The target is a Gfo/Idh/MocA family protein from Pseudomonadota.

Target sequence: MTSDAVRIGVAGLGRAFMLMLPTFCADTRVRLVACAAPRAESRDAFEAEFGGTGYSDVEAMAADPEVEAIYVATPHQMHAEHVE

Starting minibinder: MKLKKLEIYVFDSEEERMNFLLELPKGSKAVAFSFEEILEEMNKYRSAFRGVDEIEGIFLIEKDGKRIIIITARKKNKPALLIFIFEN

The two are predicted to dock like this:
């Protein structure tokens, strides 16, 4: 139960990230340490609220040794029944 | 890559899903994939998504030469996970 917090980098700072955010922030077993998003405004807001490092692309974030796992937030809800 | 294992879990709450996720063995390295590559893999195994209402997000982890794709989803309006383990 007690272990180092999992350090997460988030790819995509849109709706899916915002829906998941309360869960990420409420649990001390995870920490948001990086984000990847195309807009500097989005990265700056992330850094101001959570700290960490903003990247313009996912590959740069993946190279960051602080990042243990990458969460890719889908750009909008995907319904499985529409995948046909 | 070759799919070695697929696990599907449904939870009664977000908290139970998060507890399960955090008890999984930690990956050795974060992995970057294009979203389109991930969608192509998911579509190859689309029968596994039967009964899934919605796909929320995807964790990407590499450990011991295996690619692990963990999909957070909703099934019958409950939190769910689909865990794909691939080998090279």
């Amino acid at each position: 139960m007690t272990s180092d917090a999992v350090r997460i980098g988030v790819a995509g700072l849109g709706r899916a990230f915002m829906l998941m955010l309360p869960t990420f922030c409420a649990d001390t077993r995870v920490r948001l340490v990086a984000c990847a998003a195309p807009r500097a405004e989005s990265r700056d807001a992330f850094e101001a609220e959570f700290g960490g490092t903003g990247y313009s692309d996912v590959e740069a974030m993946a190279a960051d040794p602080e990042v243990e796992a990458i969460y890719v937030a889908t750009p909008h809800q995907m319904h499985a029944e529409h995948v046909e | 890559m070759k799919l070695k294992k697929l696990e599907i879990y449904v939870f009664d709450s977000e908290e139970e899903r998060m507890n399960f996720l955090l008890e999984l063995p930690k990956g050795s390295k974060a992995v970057a994939f294009s979203f389109e590559e991930i969608l192509e893999e998911m579509n190859k195994y689309r029968s596994a998504f039967r009964g899934v209402d919605e796909i929320e997000g995807i964790f990407l982890i590499e450990k011991d030469g295996k690619r692990i794709i963990i999909i957070t989803a909703r099934k019958k309006n409950k939190p769910a996970l689909l865990i794909f383990i691939f080998e090279n």

All structures and binding effects described here are inferred by computation, not observed in experiments.

The binder variant p.Ala32Val+p.Phe35Arg+p.Asp53Asn+p.Glu62Arg comes out ahead of the starting design in the prediction. Loop residue 32 still rests against the target's helical Val58 and Glu59, now with more nonpolar surface. Binder position 35 gives up its contact with target Pro75, while 53 and 62 make little or none. No single mutation can be credited, and all four carry forward as the reference, the best design so far.

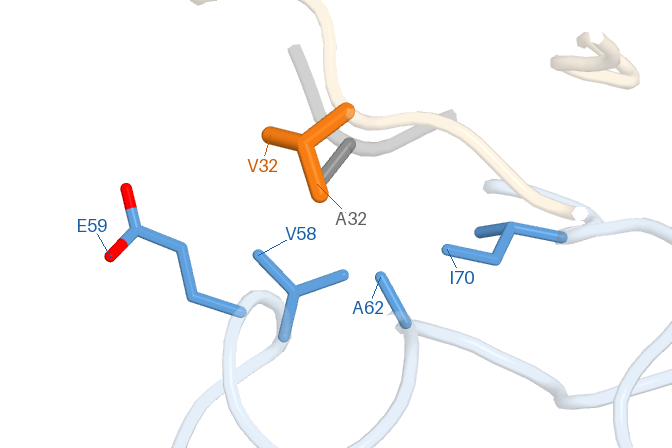
Binder p.Ala32Val near target Val58, Glu59, Ala62 and Ile70, with the old side chain gray, the new one orange and target residues blue. Dashes in these pictures mark polar contacts in a single prediction; some don't hold up in repeat predictions, and the text doesn't count them.

The mutation p.Lys66Tyr is predicted to be harmless but no improvement. Neither side chain at this binder strand position touches the target consistently, which probably explains the indifference. The reference stays.

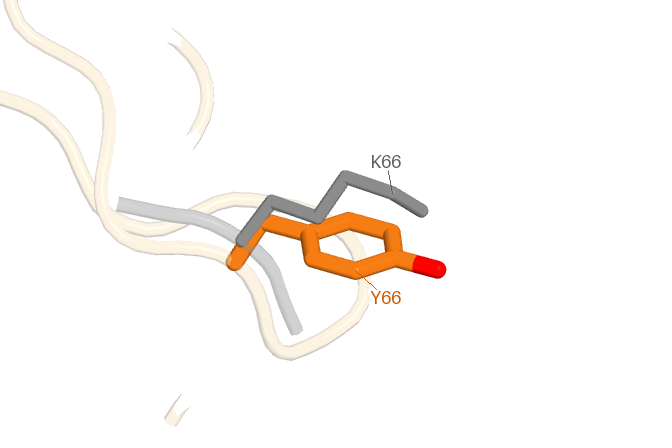
Binder p.Lys66Tyr, with no target residue near enough to draw.

With p.Ser28Phe+p.Ala30Ser+p.Glu54Phe+p.Ile58Glu, the predicted effect is negative, and no reliable bound arrangement emerges. In the reference, binder Ser28 hydrogen-bonds to the backbone of target Glu68, Ala30 nestles against target Val67, Ala69 and Ile70, and Ile58 pairs its backbone with target Val72. Changing these together may be too disruptive, but there are no trustworthy new contacts to interpret.

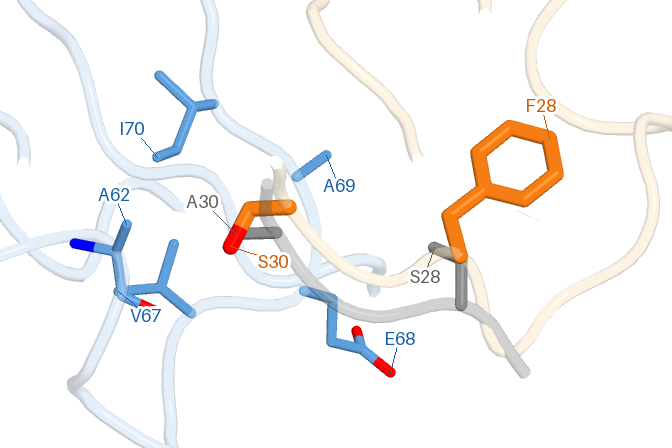
Binder p.Ala30Ser and p.Ser28Phe near target Ala62 and Val67 through Ile70.

The variant p.Pro25Leu is expected to be a much stronger binder. Both residues touch target Val6 from the end of the binder's first helix, but leucine is larger and restores the backbone NH that proline lacks. It may thereby settle the helix and the following loop: binder Met18 moves from target Thr23 to Phe24, and binder Lys29 gains hydrogen bonds to the backbone of target Ala62 and Asp64. This becomes the reference.

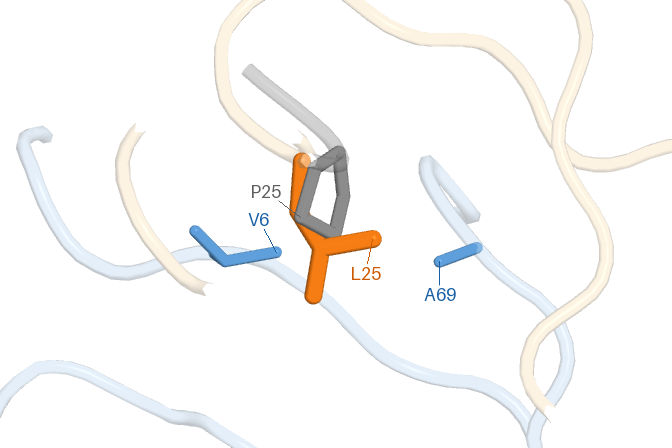
Binder p.Pro25Leu beside target Val6 and Ala69.

Next door, p.Lys26Ile is computed to be highly unfavorable. The binder's loop lysine hydrogen-bonds to the backbone of target Asp4, whereas isoleucine, with no side-chain donor, finds no lasting partner. The contacts that binder Met18 and Lys29 just gained also vanish, suggesting that Lys26 helps position this whole region.

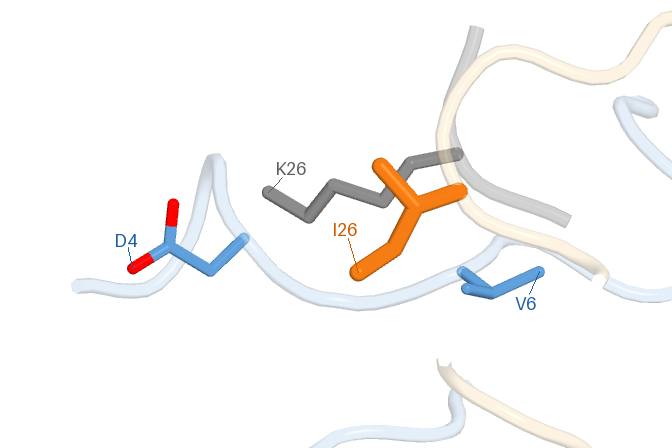
Binder p.Lys26Ile near target Asp4 and Val6.

The combination p.Met18Phe+p.Glu56Met+p.Ile58Leu falls far behind in the prediction. Binder residue 18, in the first helix, keeps target Asp27 but trades Phe24 for Thr23 and Val30. Binder Phe59 loses target Phe24 too. In the binder's second strand, Met56 forms a backbone hydrogen bond to target Tyr71, and Leu58 stays paired with target Val72. Uncovering the aromatic ring of Phe24 plausibly costs more than the new contacts return.

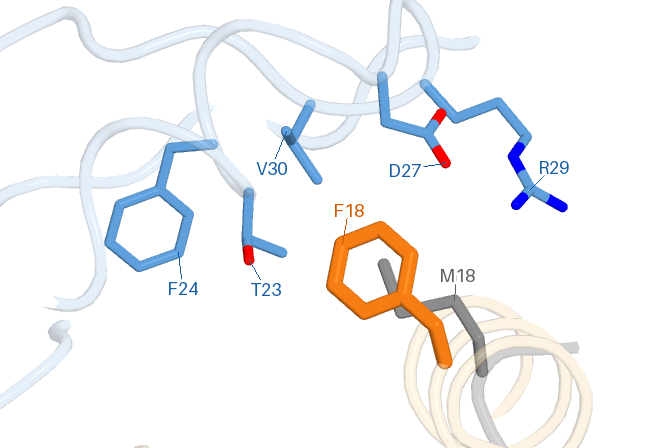
Binder p.Met18Phe among target Thr23, Phe24, Asp27, Arg29 and Val30.

For p.Leu25Val+p.Val31Ala+p.Val32Thr+p.Phe59Glu, the predicted effect is strongly negative. Binder Val25 still reaches target Val6, and position 31 only grazes target Ile70 either way. Binder Thr32 gains a hydrogen bond to target Glu59 but leaves Val58. The binder's own Glu59 keeps target Tyr71 and loses Phe24. Placing a carboxylate in this nonpolar setting is a likely cost, though it is not tested alone.

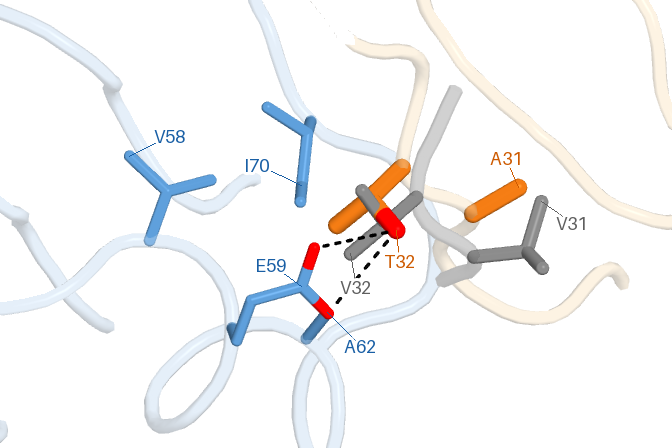
Binder p.Val32Thr and p.Val31Ala near target Val58, Glu59, Ala62 and Ile70.

The variant p.Asn19Asp+p.Ser28Asp+p.Ala30Leu+p.Leu60Arg is expected to be a much weaker binder. Binder Asp19 turns a hydrogen bond with target Arg29 into a salt bridge. However, binder Asp28 loses the bond to target Glu68, and Leu30 loses backbone pairing with target Val67 and Glu68. Binder Leu60 had paired with target Ile70 and covered both it and Val72, which arginine merely brushes. One salt bridge apparently cannot offset so much disruption along the target strand.

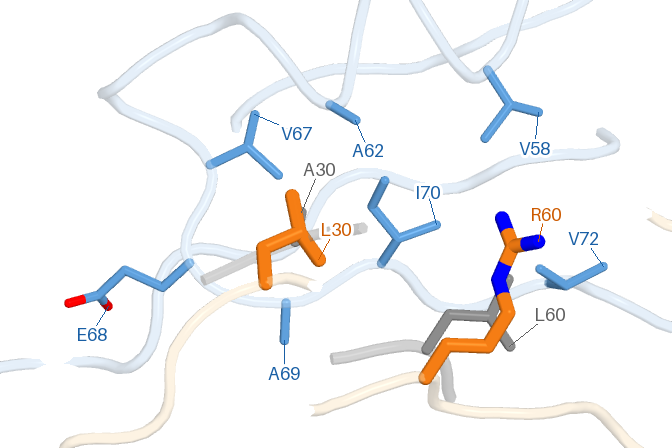
Binder p.Ala30Leu and p.Leu60Arg near target Val58, Ala62, Val67 through Ile70, and Val72.

The set p.Met18Phe+p.Val32Ala+p.Glu36Asp+p.Thr72Ile comes out about level in the prediction, leaving the reference unchanged. This time binder Phe18 retains target Phe24 and Asp27 and adds Arg29 and Val30, so phenylalanine can be accommodated here. Binder Ala32 keeps the same partners as valine, while positions 36 and 72 contribute little contact. Opposing effects could be cancelling.

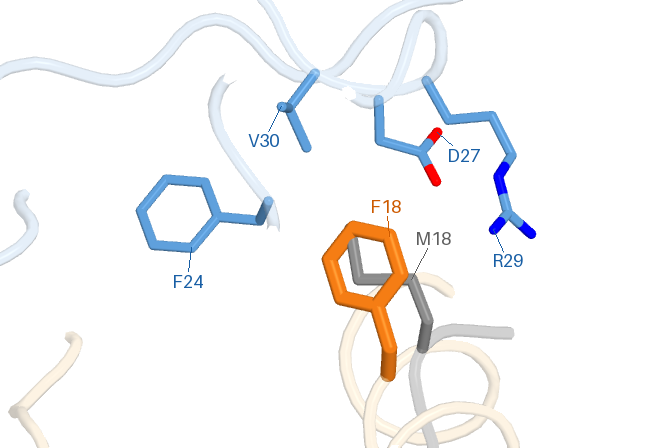
Binder p.Met18Phe against target Phe24, Asp27, Arg29 and Val30.

Together, p.Ala30Ser+p.Glu54Val+p.Ile58Leu are predicted to be very harmful. Binder Ser30 loses both packing and backbone pairing with target Val67, and the binder shifts, taking Met18 off target Phe24. Binder Leu58 remains against target Val72, and position 54 had little contact to lose. A hydroxyl may suit the nonpolar site around residue 30 poorly. Leucine also favors strands less than isoleucine does, so either could contribute.

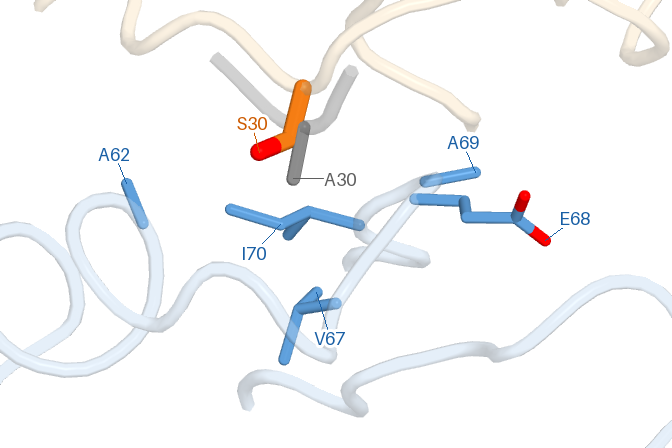
Binder p.Ala30Ser beside target Ala62 and Val67 through Ile70.

The variant p.Asn19Lys+p.Ile55Phe+p.Phe59Val+p.Leu60Glu is computed to be deeply unfavorable, with no dependable model of the complex. In the reference, binder Asn19 bonds to target Arg29, Ile55 meets target His79 and His82, and Phe59 and Leu60 cover target Phe24 and Ile70 through Val72. Lysine near an arginine and glutamate on a nonpolar patch are plausible liabilities, but the cause remains uncertain.

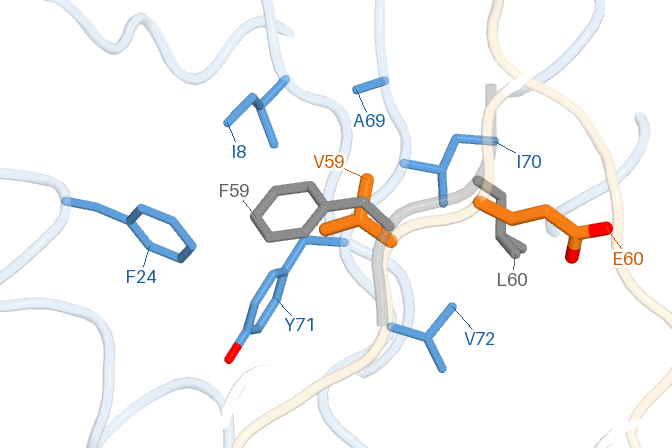
Binder p.Phe59Val and p.Leu60Glu near target Ile8, Phe24 and Ala69 through Val72.

With p.Leu22Tyr+p.Lys26Asn+p.Ala30Val, the design ends up far behind in the prediction. Binder Tyr22 keeps leucine's partners, target Val6 and Arg29, but the shorter Asn26 misses the bond to target Asp4. Binder Val30 touches more of the target yet loses its backbone hydrogen bonds to Val67 and Glu68, and the binder shifts. Extra bulk may hold the two backbones apart.

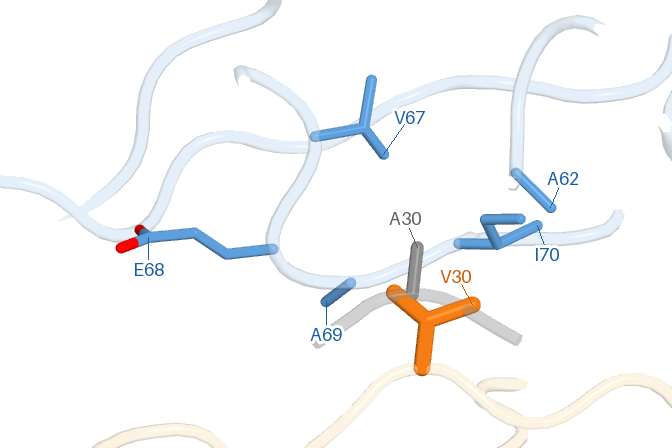
Binder p.Ala30Val beside target Ala62 and Val67 through Ile70.

The predicted effect of p.Lys29Phe+p.Leu39His+p.Phe59Trp is sharply negative. Binder Lys29 had hydrogen-bonded to the target backbone at Ala62, Asp64, Val67 and Glu68, and phenylalanine keeps none of this. Binder His39, in the second helix, loses target Met78. Binder Trp59 adds target Ile8 and Ala69 to its partners, but the broader contact seemingly fails to repay these losses, and the larger ring could itself cause crowding.

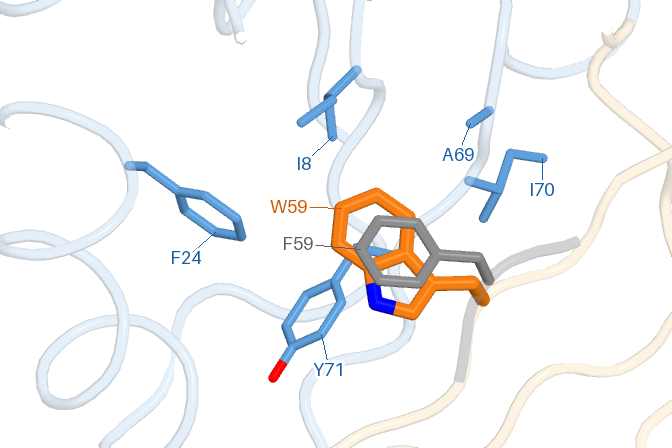
Binder p.Phe59Trp among target Ile8, Phe24, Ala69, Ile70 and Tyr71.

The variant p.Glu41Gln+p.Phe59Leu+p.Thr72Gln is expected to be a stronger binder. Binder Leu59 preserves contact with target Phe24 and Tyr71. From the binder's third strand, Gln72 now reaches Phe24, as do Leu21 and Leu25 from its first helix. Binder position 41 still has no stable partner. A smaller nonpolar residue at 59 may let its neighbors close around the ring, although no mutation is isolated. All three enter the reference.

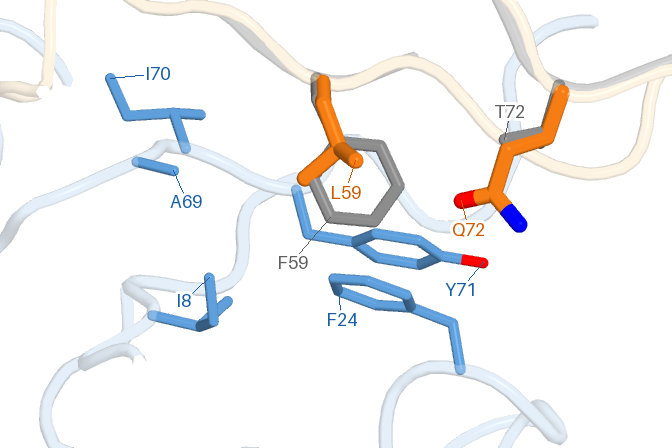
Binder p.Phe59Leu and p.Thr72Gln near target Ile8, Phe24, Ala69, Ile70 and Tyr71.

On its own, p.Ile58Arg is predicted to be very harmful. Arginine keeps both backbone pairing and side-chain contact with target Val72, so the local contacts do not explain the result. Farther away, binder Met18 and Leu21 lose target Phe24. Perhaps the branched isoleucine holds the strand in a shape that the rest of the interface depends on.

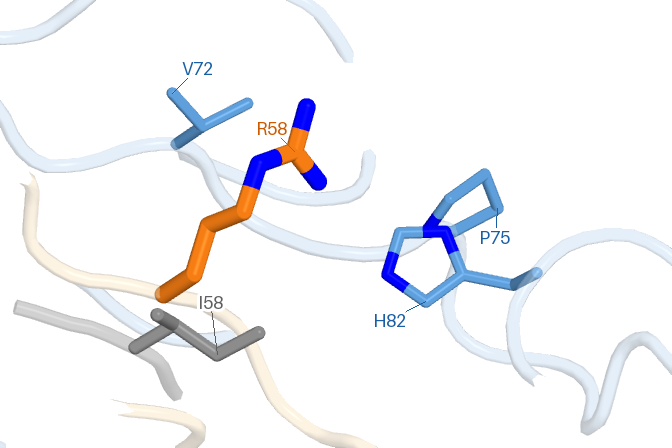
Binder p.Ile58Arg near target Val72, Pro75 and His82.

The mutation p.Ala30Arg is computed to be strongly unfavorable. The arginine gains a hydrogen bond to the backbone of target Ala62 but loses backbone pairing with target Val67. Binder Ser28 and Lys29 also lose their bonds to target Glu68. Accommodating the long side chain appears to pull the binder's loop away from its partners.

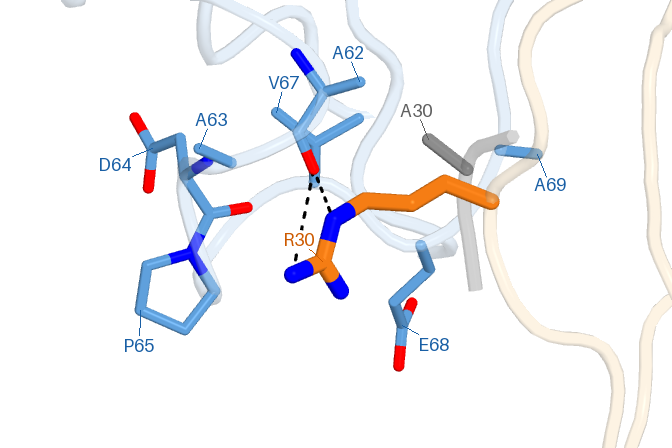
Binder p.Ala30Arg near target Ala62 through Pro65 and Val67 through Ala69.

The best design overall carries p.Pro25Leu+p.Ala32Val+p.Phe35Arg+p.Glu41Gln+p.Asp53Asn+p.Phe59Leu+p.Glu62Arg+p.Thr72Gln. It is expected to be a much stronger binder than the starting design, and its interface is modelled with confidence.

Final sequence: MKLKKLEIYVFDSEEERMNFLLELLKGSKAVVFSREEILEQMNKYRSAFRGVNEIEGILLIRKDGKRIIIIQARKKNKPALLIFIFEN

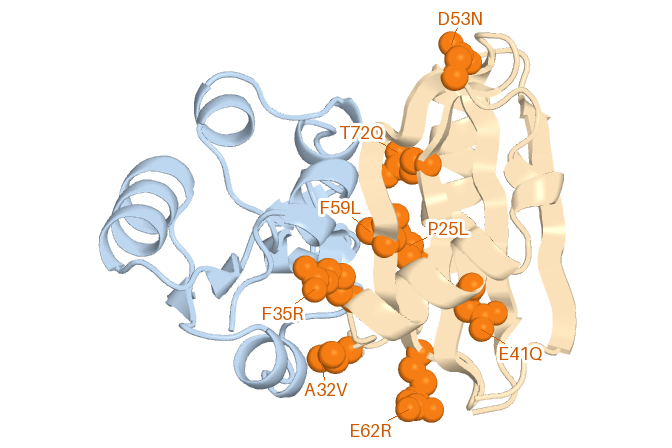
The final complex, with the target pale blue, the binder pale orange and side chains that differ from the start as orange spheres.

The predictions favor a binder that pairs its backbone with the target from Val67 to Val72. Binder positions 58 and 60 do this best with isoleucine and leucine, whose nonpolar side chains also cover target Val72 and Ile70. Binder position 30 favors alanine, since every design with a larger or more polar residue there falls behind, including arginine tested alone.

The predictions also favor enclosing target Phe24 with mostly nonpolar side chains: binder Met18, Leu21, Leu25 and Leu59, joined by Gln72. Leucine at 25, which also meets target Val6, gives the clearest single predicted gain. Alanine or valine at binder position 32 suits target Val58 and Glu59. Around the edges, the favored designs keep hydrogen-bonding residues, with binder Asn19 for target Arg29, and Lys26, Ser28 and Lys29 for exposed target backbone.

The changes to avoid, on these predictions, are proline at binder position 25, bulk at 30, charge at 58 through 60, and nonpolar replacements for the loop lysines. A new salt bridge or a larger contact surface appears to be a poor trade when it disturbs the backbone pairing or uncovers target Phe24.